# Nanobody swaps against an archaeal nucleotidyltransferase domain-containing protein

Target: MFRGLWDEAVSAFSFRLRQELGNLLLCVVASPREDAQVKGANVLVVLAEDRFELRARVLEVARSVGREVKSITITPFITTAEDEYVIRVFQESWKRGTDA

Starting nanobody, numbered sequentially: DVQLVESGGGLVQAGGSLRLSCAASGFTFSDYAMYWGRQAPGKGREWVSGITGRGSTKAYASSVKGRFTISRDNAKNTLYLQMNNLKPEDTALYYCVKGGYYSGGIYIYDYGTDYWGQGTQVTVSS

Structure prediction before any mutation:
């Protein structure tokens, strides 16, 4: 895969989240493209805990990275590892999109 | 095959400096974010610092921010970590890590299962 601005923004988002949240960040799953949304989101963020403070921090990082990486829009959906069905829905929907 | 070969570790006095290098091959280096991880004796692996594929964003764990600087040279397929003002707490095996991977056509950042190199030992004496 040749990188583009989307890959750069997702990488920046992921590393900034790791910087802010440490081990509370479990996983970031990115759509194949900025405009490939599932449930209104183009990235899935899986946290160790579902707390308002962590959700707010994820959204702030998404806005900050979007401004820094040439106005890319990152719209995260935030969940925890217990939401296995939600995680599977995102992964399956994005995988079907890349096959199409 | 992906290969990540770290070098530049060693024994250094507290307050000293080291520069770690990581030679990468087997993938298009500039397409991937890279990071450094470390593992101190008797502890789990820790994320230290990351840099995006184009180098536009650098991030640091709070314990190293202001002392460590990550950089990359995409023409040489090399990742660097400049480590200044080293402390005994920085003693660890330092790993070069390829950030993210594709699974079924989607890109996943799962820091526990990324590809890690062999590591280079950094020992900081007081």
């Amino acid at each position: 895969m040749f990188r583009g601005l989307w890959d750069e923004a997702v990488s920046a988002f992921s590393f900034r989240l790791r910087q802010e949240l440490g081990n509370l960040l479990l996983c970031v799953v990115a759509s194949p493209r900025e405009d490939a949304q599932v449930k209104g989101a183009n990235v899935l963020v899986v946290l160790a805990e579902d707390r308002f403070e962590l959700r707010a921090r994820v959204l702030e990082v998404a806005r900050s990275v979007g401004r820094e990486v040439k106005s890319i829009t990152i719209t995260p959906f935030i969940t925890t590892a217990e939401d296995e069905y939600v995680i599977r829905v995102f992964q399956e929907s994005w995988k079907r999109g890349t096959d199409a | 095959d992906v290969q990540l070969v770290e070098s530049g570790g060693g024994l250094v006095q507290a307050g000293g400096s080291l520069r770690l290098s990581c030679a990468a091959s087997g993938f298009t280096f500039s397409d991937y974010a890279m990071y450094w991880g470390r593992q101190a004796p008797g502890k789990g692996r820790e994320w230290v610092s990351g840099i995006t594929g184009r180098g536009s964003t650098k991030a640091y764990a709070s314990s190293v921010k202001g002392r460590f600087t990550i950089s990359r040279d995409n023409a040489k397929n090399t990742l660097y970590l400049q480590m200044n003002n080293l402390k005994p707490e920085d003693t660890a095996l330092y790993y070069c890590v390829k950030g993210g991977y594709y699974s079924g056509g989607i890109y996943i950042y799962d820091y526990g299962t990324d590809y890690w190199g062999q590591g280079t030992q950094v020992t900081v004496s007081s």

Nothing here is measured; all structures and effects are predictions.

## T52D, Y101L, I108Y and Y111F

Binder T52, in CDR2, hydrogen-bonds to target E8 and rests against S11 and A12. In CDR3, Y101 has no steady partner, I108 meets target V29, and Y111 lies along target S14, F15 and R18, hydrogen-bonding to the S14 backbone.

This variant should bind far less avidly than the starting design, which stays as the working design. No reliable pose emerges. Aspartate may repel target E8, and phenylalanine lacks tyrosine's hydroxyl, but neither effect is isolated.

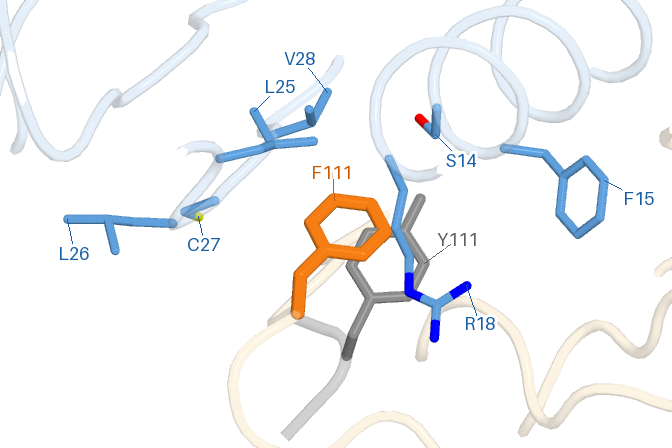
Y111F near target S14, F15 and R18, with the old side chain gray, the new one orange and target residues blue. In every panel, a dashed line is a polar contact in that particular model; the text goes by what most predictions agree on, which may be fewer bonds.

## G99S, G105F and I108R

All three sit in CDR3. G99 has no steady contact, G105 brushes target P32 and T98, and I108 leans on target V29.

Following these swaps, the binder is predicted to bind more strongly, and this becomes the working design. The pose shifts, and F105 grazes target R18 and L26, while S99 and R108 have no lasting partners. Binder W47, Y102 and I106 lose target Q19, M1 and Q91, respectively. These contacts don't explain the gain.

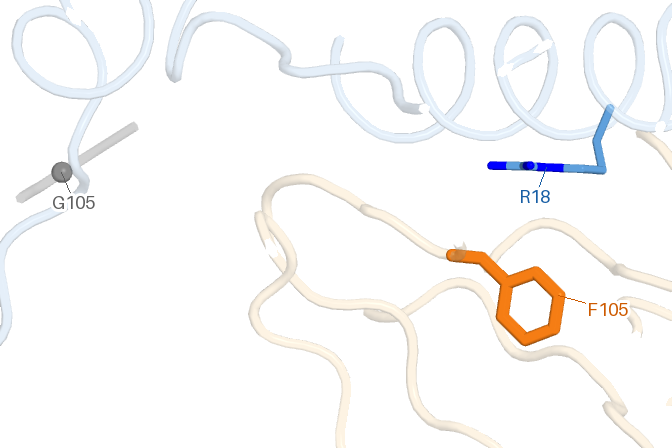
G105F beside target R18, with the old binder superposed on the new pose.

## T52Q, Y101I and S103D

T52 holds target E8, S11 and A12. In CDR3, Y101 now skims target A30 and R96, and S103 pairs backbone to backbone with target V28.

These swaps greatly weaken predicted binding, leaving no dependable pose. Glutamine may be too long for threonine's spot, and aspartate may pair poorly with a hydrophobic strand.

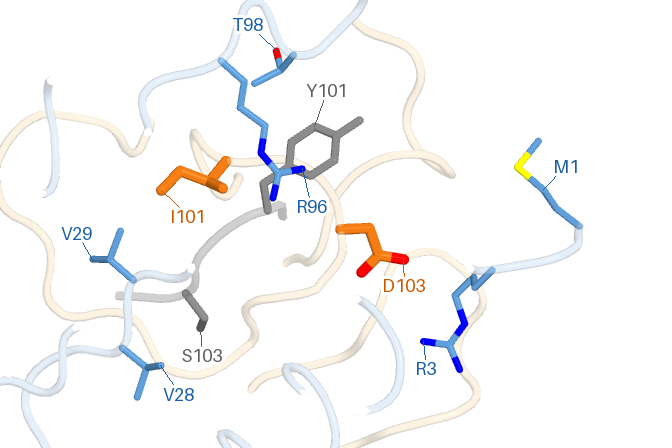
Y101I and S103D with target V28, V29 and R96.

## A59L

A59, in CDR2, sits against target F15 and Q19.

Under A59L, predicted affinity drops sharply, and the binder cannot be placed with confidence. Alanine's methyl probably fills the room available against this helix, so leucine would crowd it.

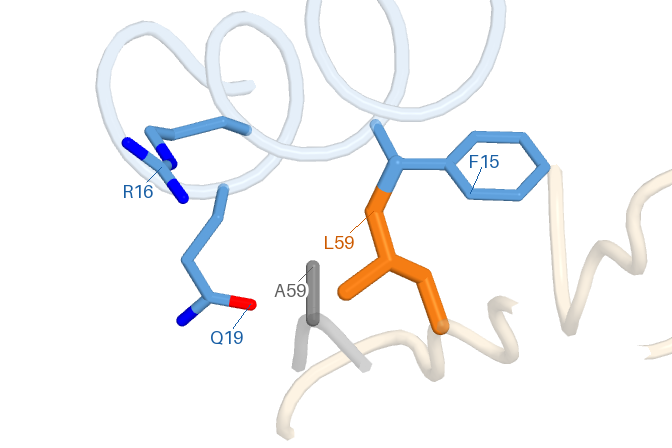
A59L with target F15, R16 and Q19.

## T52S

T52 offers a hydroxyl to target E8 while nestling against S11 and A12.

When T52S is applied, binding should weaken greatly. No trustworthy pose remains. Serine keeps the hydroxyl, so threonine's methyl seems important, whether by filling space against the helix or by orienting the hydrogen bond.

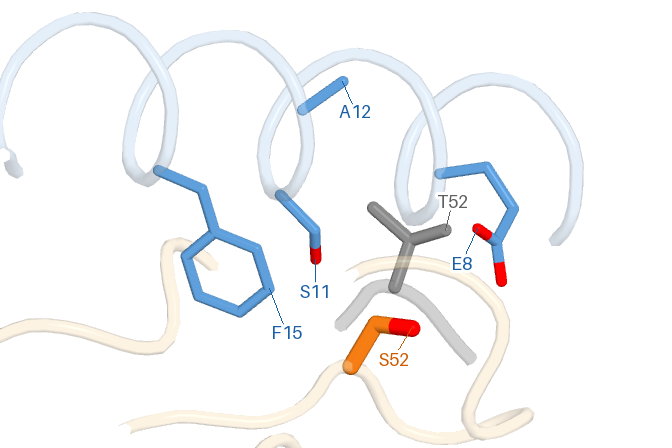
T52S with target E8, S11, A12 and F15.

## Y32S, T52N, F105G and Y111F

Y32, in CDR1, lies against target R3, and T52 grips E8. F105 grazes target R18 and L26, while Y111 now rests on target I87 and Q91.

The binder bearing these swaps is predicted to stick far worse than the working design. In a shifted pose, N52 hydrogen-bonds to target D7 instead, S32 and G105 lack steady contacts, and F111 just reaches target C27. Binder G53 and R54 lose their backbone bonds to E8, and Y35 leaves target F15. Disturbing that CDR2 grip likely outweighs the contacts gained elsewhere.

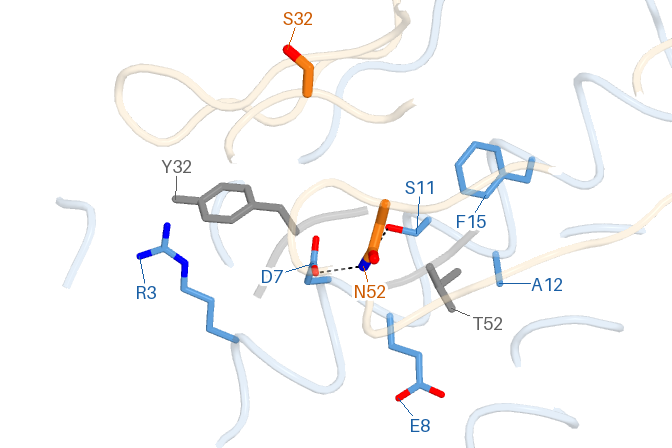
T52N and Y32S with target R3, D7, E8 and S11.

## A33Y, G50I, Y101F and F105V

A33 in CDR1 contacts target F15, which G50 in CDR2 also brushes. Y101 skims target A30 and R96, and F105 grazes R18 and L26.

This variant should bind far less avidly than the working design, and it yields no convincing pose. Two bulky side chains may fill the hollow that receives target F15, although the CDR3 swaps could contribute.

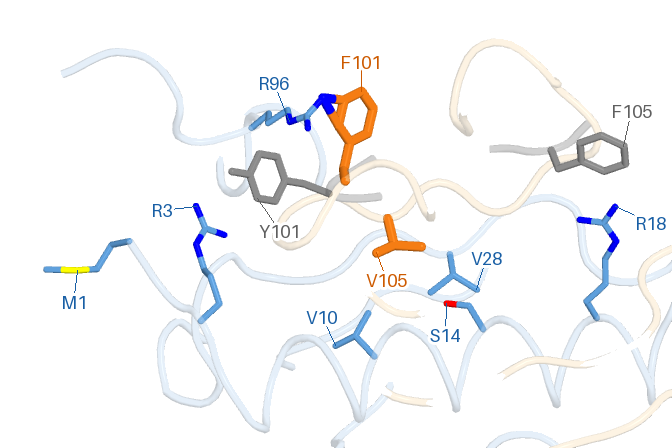
Y101F and F105V with target R18, V28 and R96.

## D31Q, A33V and Y101F

D31, in CDR1, contacts target R3 and shares a hydrogen bond with it through backbone. A33 meets target F15, and Y101 lightly touches A30 and R96.

Following these swaps, predicted binding is much weaker, with the pose unresolved. Even valine may crowd F15, but D31Q also removes a charge complementary to R3, and Y101F cannot be excluded.

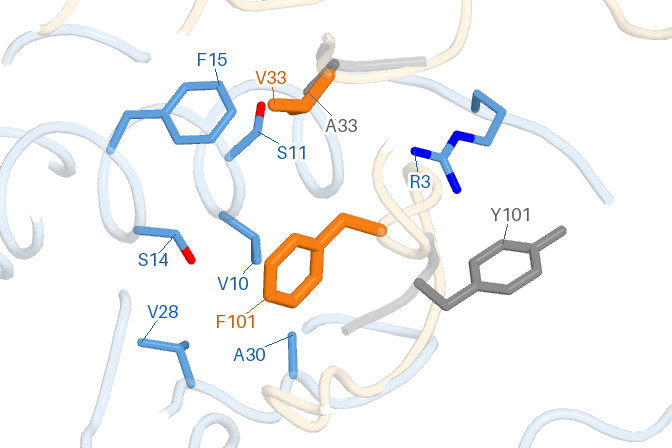
Y101F and A33V, superposed on the earlier design's pose, with target R3, F15 and A30.

## Y101R

Y101 makes only glancing contact with target A30 and R96.

Y101R strengthens predicted binding and joins the working design. R101 forms a backbone-to-backbone hydrogen bond with target A30. The side chain does not make that bond itself, so arginine may help by letting CDR3 settle against the strand.

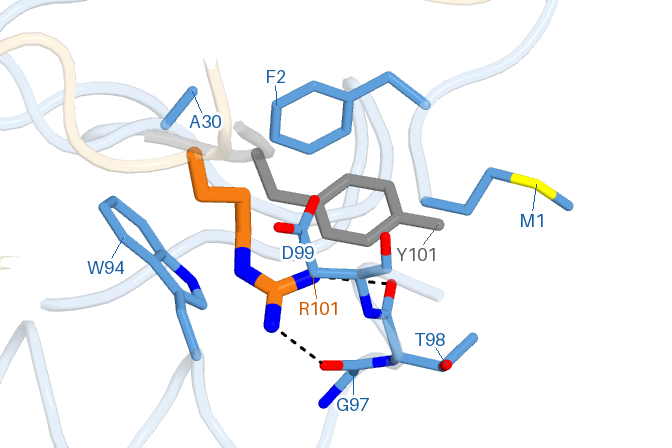
Y101R with target A30, W94 and D99.

## R101S, Y107F and Y109R

In CDR3, R101 pairs with the backbone of target A30, Y107 brushes target L26, and Y109 rests on target I87.

Under these swaps, predicted affinity goes down. F107 gains contact with target R18 and L26, but S101 only skims D7 and R96, and R109 has no steady partner. Losing the A30 bond and I87 contact plausibly outweighs the gain.

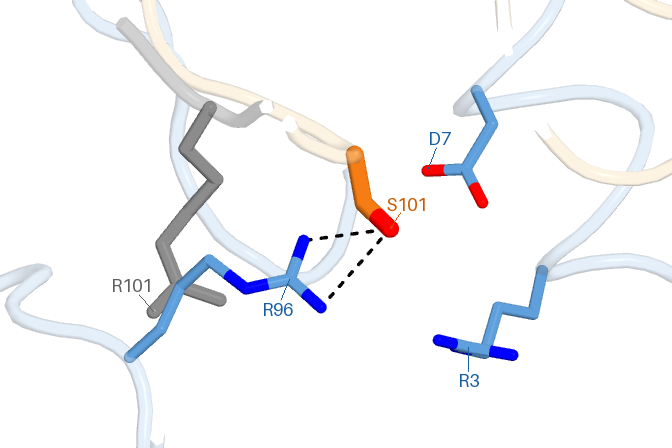
R101S with target R3, D7 and R96, with the old binder superposed on the new pose.

## D31E, G50I and T57V

D31 now forms a salt bridge with target R3. In CDR2, G50 brushes target F15 and T57 meets A12.

When these are applied, binding should weaken greatly. No credible pose is found. D31E preserves charge and T57V roughly preserves shape, which makes crowding of F15 by I50 a reasonable but untested suspect.

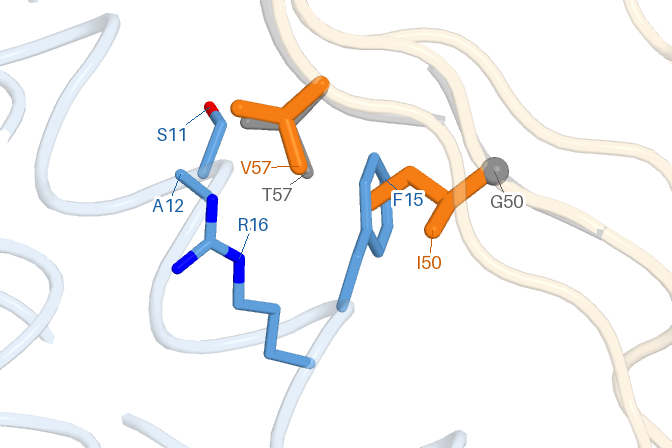
T57V and G50I, superposed on the earlier design's pose, with target A12, F15 and R16.

## R101I

R101 holds target A30 through their backbones.

The binder bearing R101I is expected to stick far worse than the working design. The bond disappears, and I101 merely grazes target V10, S11, S14, V28 and A30. A hydrophobic side chain branched close to the backbone may seat the loop differently.

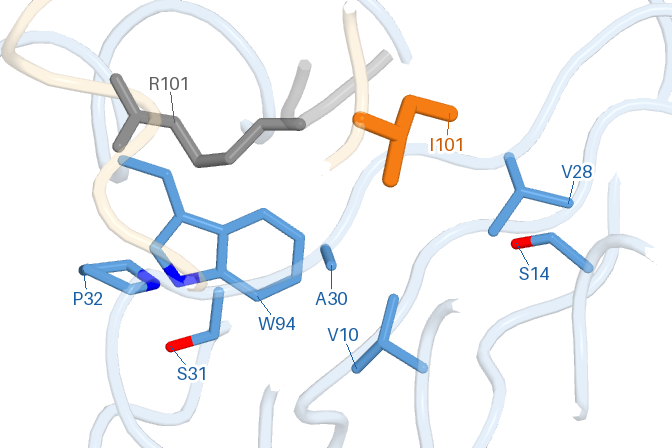
R101I with target V10, S14, V28 and A30.

## R101L

The starting point is again R101, bonded to target A30.

This variant should bind less avidly than the working design. L101 also loses the bond, only brushing target R3, D7, A30, S31 and T98. Its penalty is smaller than isoleucine's, perhaps because it branches farther out. Both lack arginine's charge and reach.

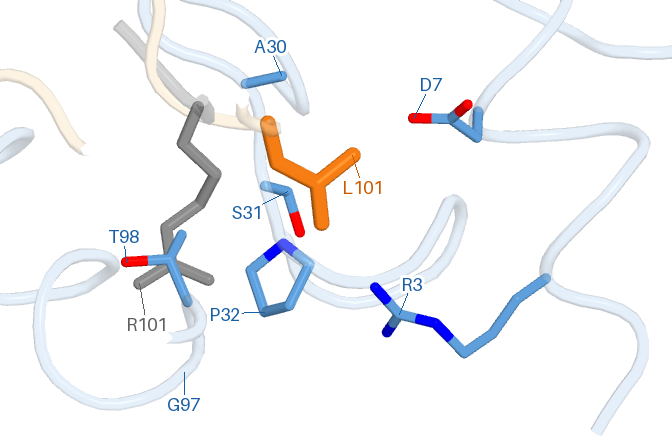
R101L with target R3, D7, A30 and T98.

## T52S, R54Y and D110N

T52 holds target E8, S11 and A12. Nearby R54 covers target G4 and E8, with a backbone bond to E8. D110, in CDR3, has no steady partner.

Following these swaps, the modelled binder binds far more weakly. Y54 keeps arginine's contacts, and N110 skims target Q91. S52 still hydrogen-bonds to E8 but loses the snug fit, consistent with the methyl mattering. Binder G53 switches to target D7, S56 loses its backbone bond to E8, and Y35 leaves target F15.

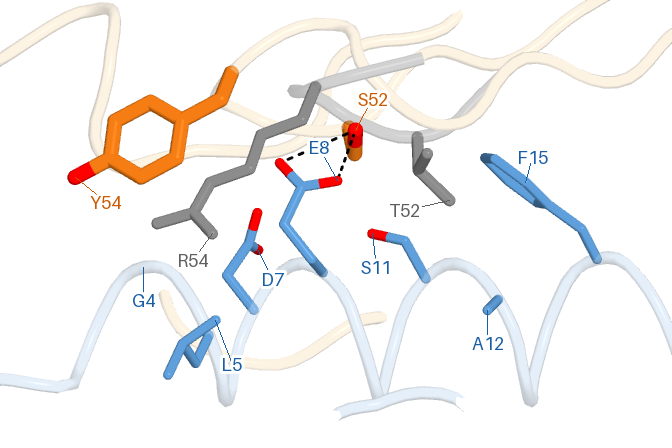
T52S and R54Y with target G4, D7, E8 and S11.

## T52L, R54K, Y102D and Y107F

T52 and R54 both engage target E8. In CDR3, Y102 leans on target V29 and Y107 brushes L26.

These swaps greatly weaken predicted binding, and the pose is uncertain. Leucine cannot supply threonine's hydrogen bond, and aspartate is a poor partner for valine, so either could contribute.

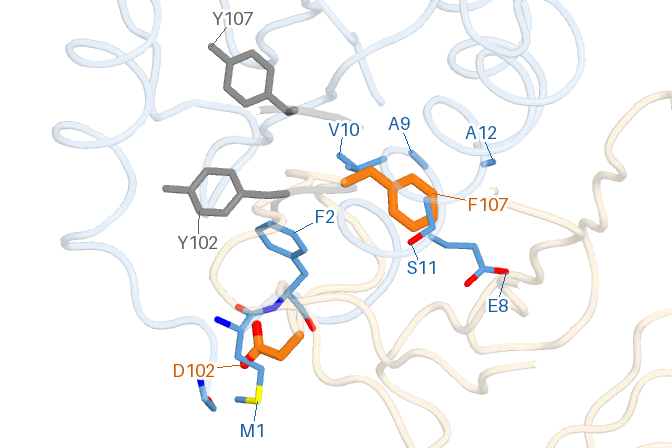
Y107F and Y102D, superposed on the earlier design's pose, with target E8, V10 and S11.

## Y35L, T57D and Y111I

Y35, in CDR1, contacts target F15. T57 meets target A12, and Y111 now just reaches target C27.

Under these swaps, predicted affinity falls steeply. L35 keeps F15 and T52 gains it, but framework W47 loses it. I111 skims target V29 and K95. D57 keeps A12 and forms a salt bridge with target R16, yet also approaches target E68. Repulsion there and a rearranged F15 pocket may outweigh the bridge.

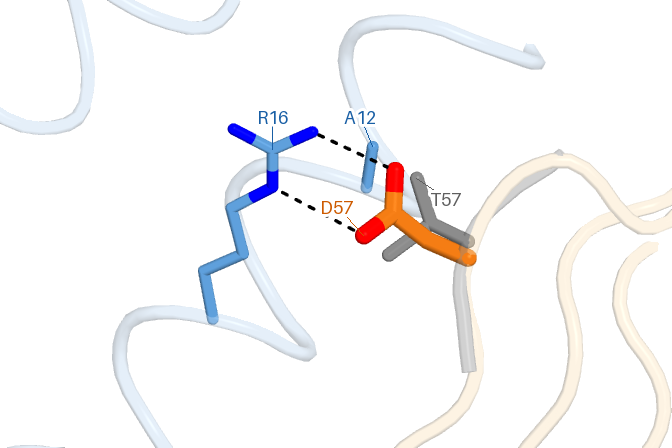
T57D with target A12 and R16.

## S56M, T57Y, S103A and Y109Q

S56, in CDR2, hydrogen-bonds to target E8 through both side chain and backbone. T57 meets target A12, S103 pairs with V28, and Y109 rests on I87.

When these are applied, binding should weaken. Y57 adds target R16, but M56 loses the side-chain bond to E8, A103 only grazes V28 and V29, and Q109 leaves I87. The lost bonds plausibly cost more than the larger side chains add.

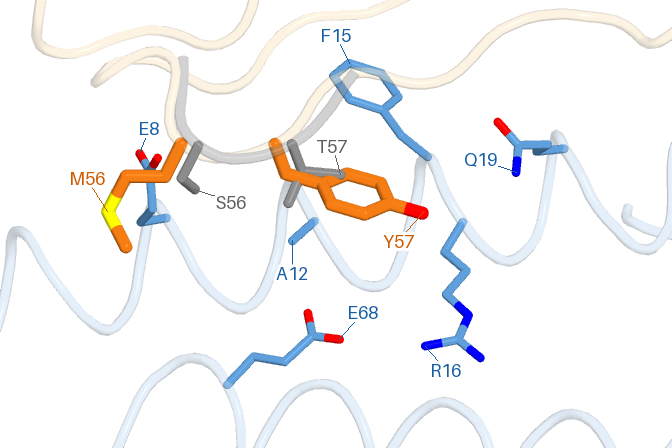
T57Y and S56M with target E8, A12 and R16.

## G55E, Y102H, G104F and Y111S

G55, in CDR2, brushes target E8. In CDR3, Y102 leans on target V29, G104 skims L26, C27 and V28, and Y111 grazes C27.

The binder bearing these swaps is predicted to stick better, and becomes the working design. H102 pairs with the backbone of target A30 and contacts A30 and P32. F104 pairs with V28 and settles against V10, S11, S14 and V28, while binder F105 gains target S14 and L25. E55 only brushes E8, and S111 has no steady contact. Filling the space between helix and strand likely helps, though no swap is isolated.

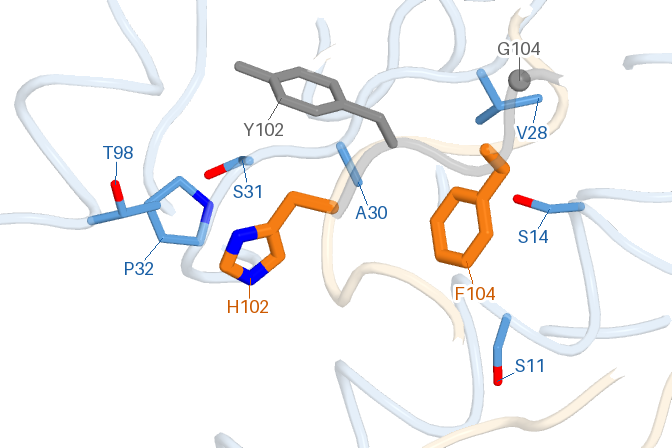
Y102H and G104F with target S11, S14, V28, A30 and P32, with the old binder superposed on the new pose.

## A59P

A59 still sits against target F15 and Q19.

This variant should bind less avidly than the working design. P59 keeps both contacts and binder W47 gains Q19, so contacts don't explain the decline. Proline may strain the binder's strand, where it cannot donate a backbone hydrogen bond.

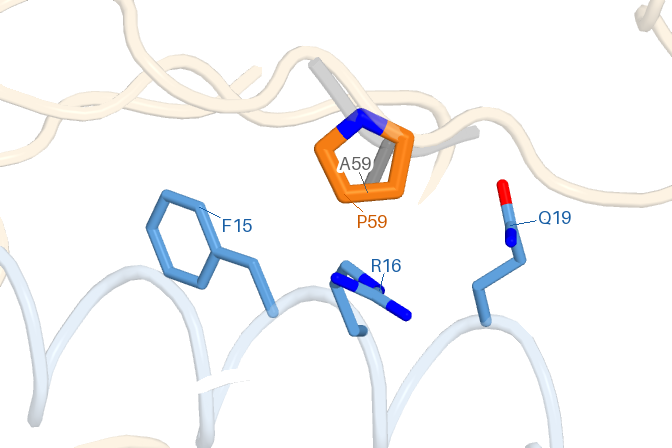
A59P with target F15, R16 and Q19.

## What the predictions favor

The best design carries G99S, G105F, I108R, Y101R, G55E, Y102H, G104F and Y111S. It is predicted to bind far better than the start, with a confidently modelled interface.

Final sequence: DVQLVESGGGLVQAGGSLRLSCAASGFTFSDYAMYWGRQAPGKGREWVSGITGRESTKAYASSVKGRFTISRDNAKNTLYLQMNNLKPEDTALYYCVKSGRHSFFIYRYDSGTDYWGQGTQVTVSS

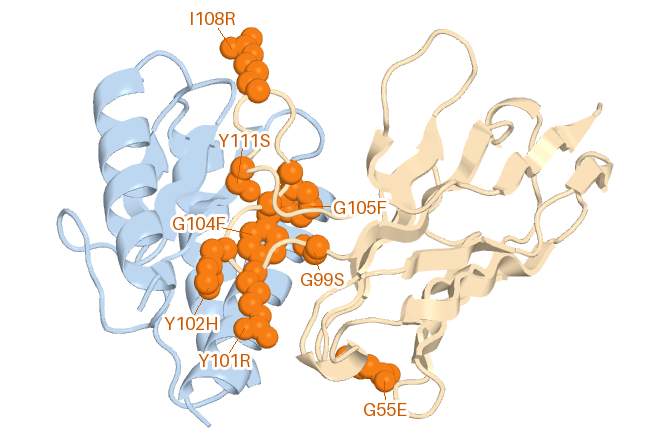
The whole final complex, with the target pale blue, the binder pale orange and side chains differing from the start as orange spheres.

Around target E8, the predictions favor hydroxyls at binder T52 and S56, supported by backbone bonds from G53, R54 and S56. Position 52 appears to need threonine's methyl too. Binder T57 covers neighboring target A12 and R16.

Target F15 suits a pocket of aromatic Y35 and W47 with small A33 and A59. Alanine beats both leucine and proline at 59. Keeping 33 and 50 small also looks prudent, though that evidence comes from combined swaps.

In CDR3, the predictions favor arginine at 101 over tyrosine, leucine and isoleucine. In the final model it forms a salt bridge with target D7, despite nearby R3. Binder H102 and F104 pair with the backbone at target A30 and V28. Aromatic F104 and F105 cover the surface between helix and strand, and Y109 rests on target I87.

Avoid replacing T52, crowding target F15, putting aliphatic side chains at binder 101, or giving up the E8 and strand hydrogen bonds for extra surface contact.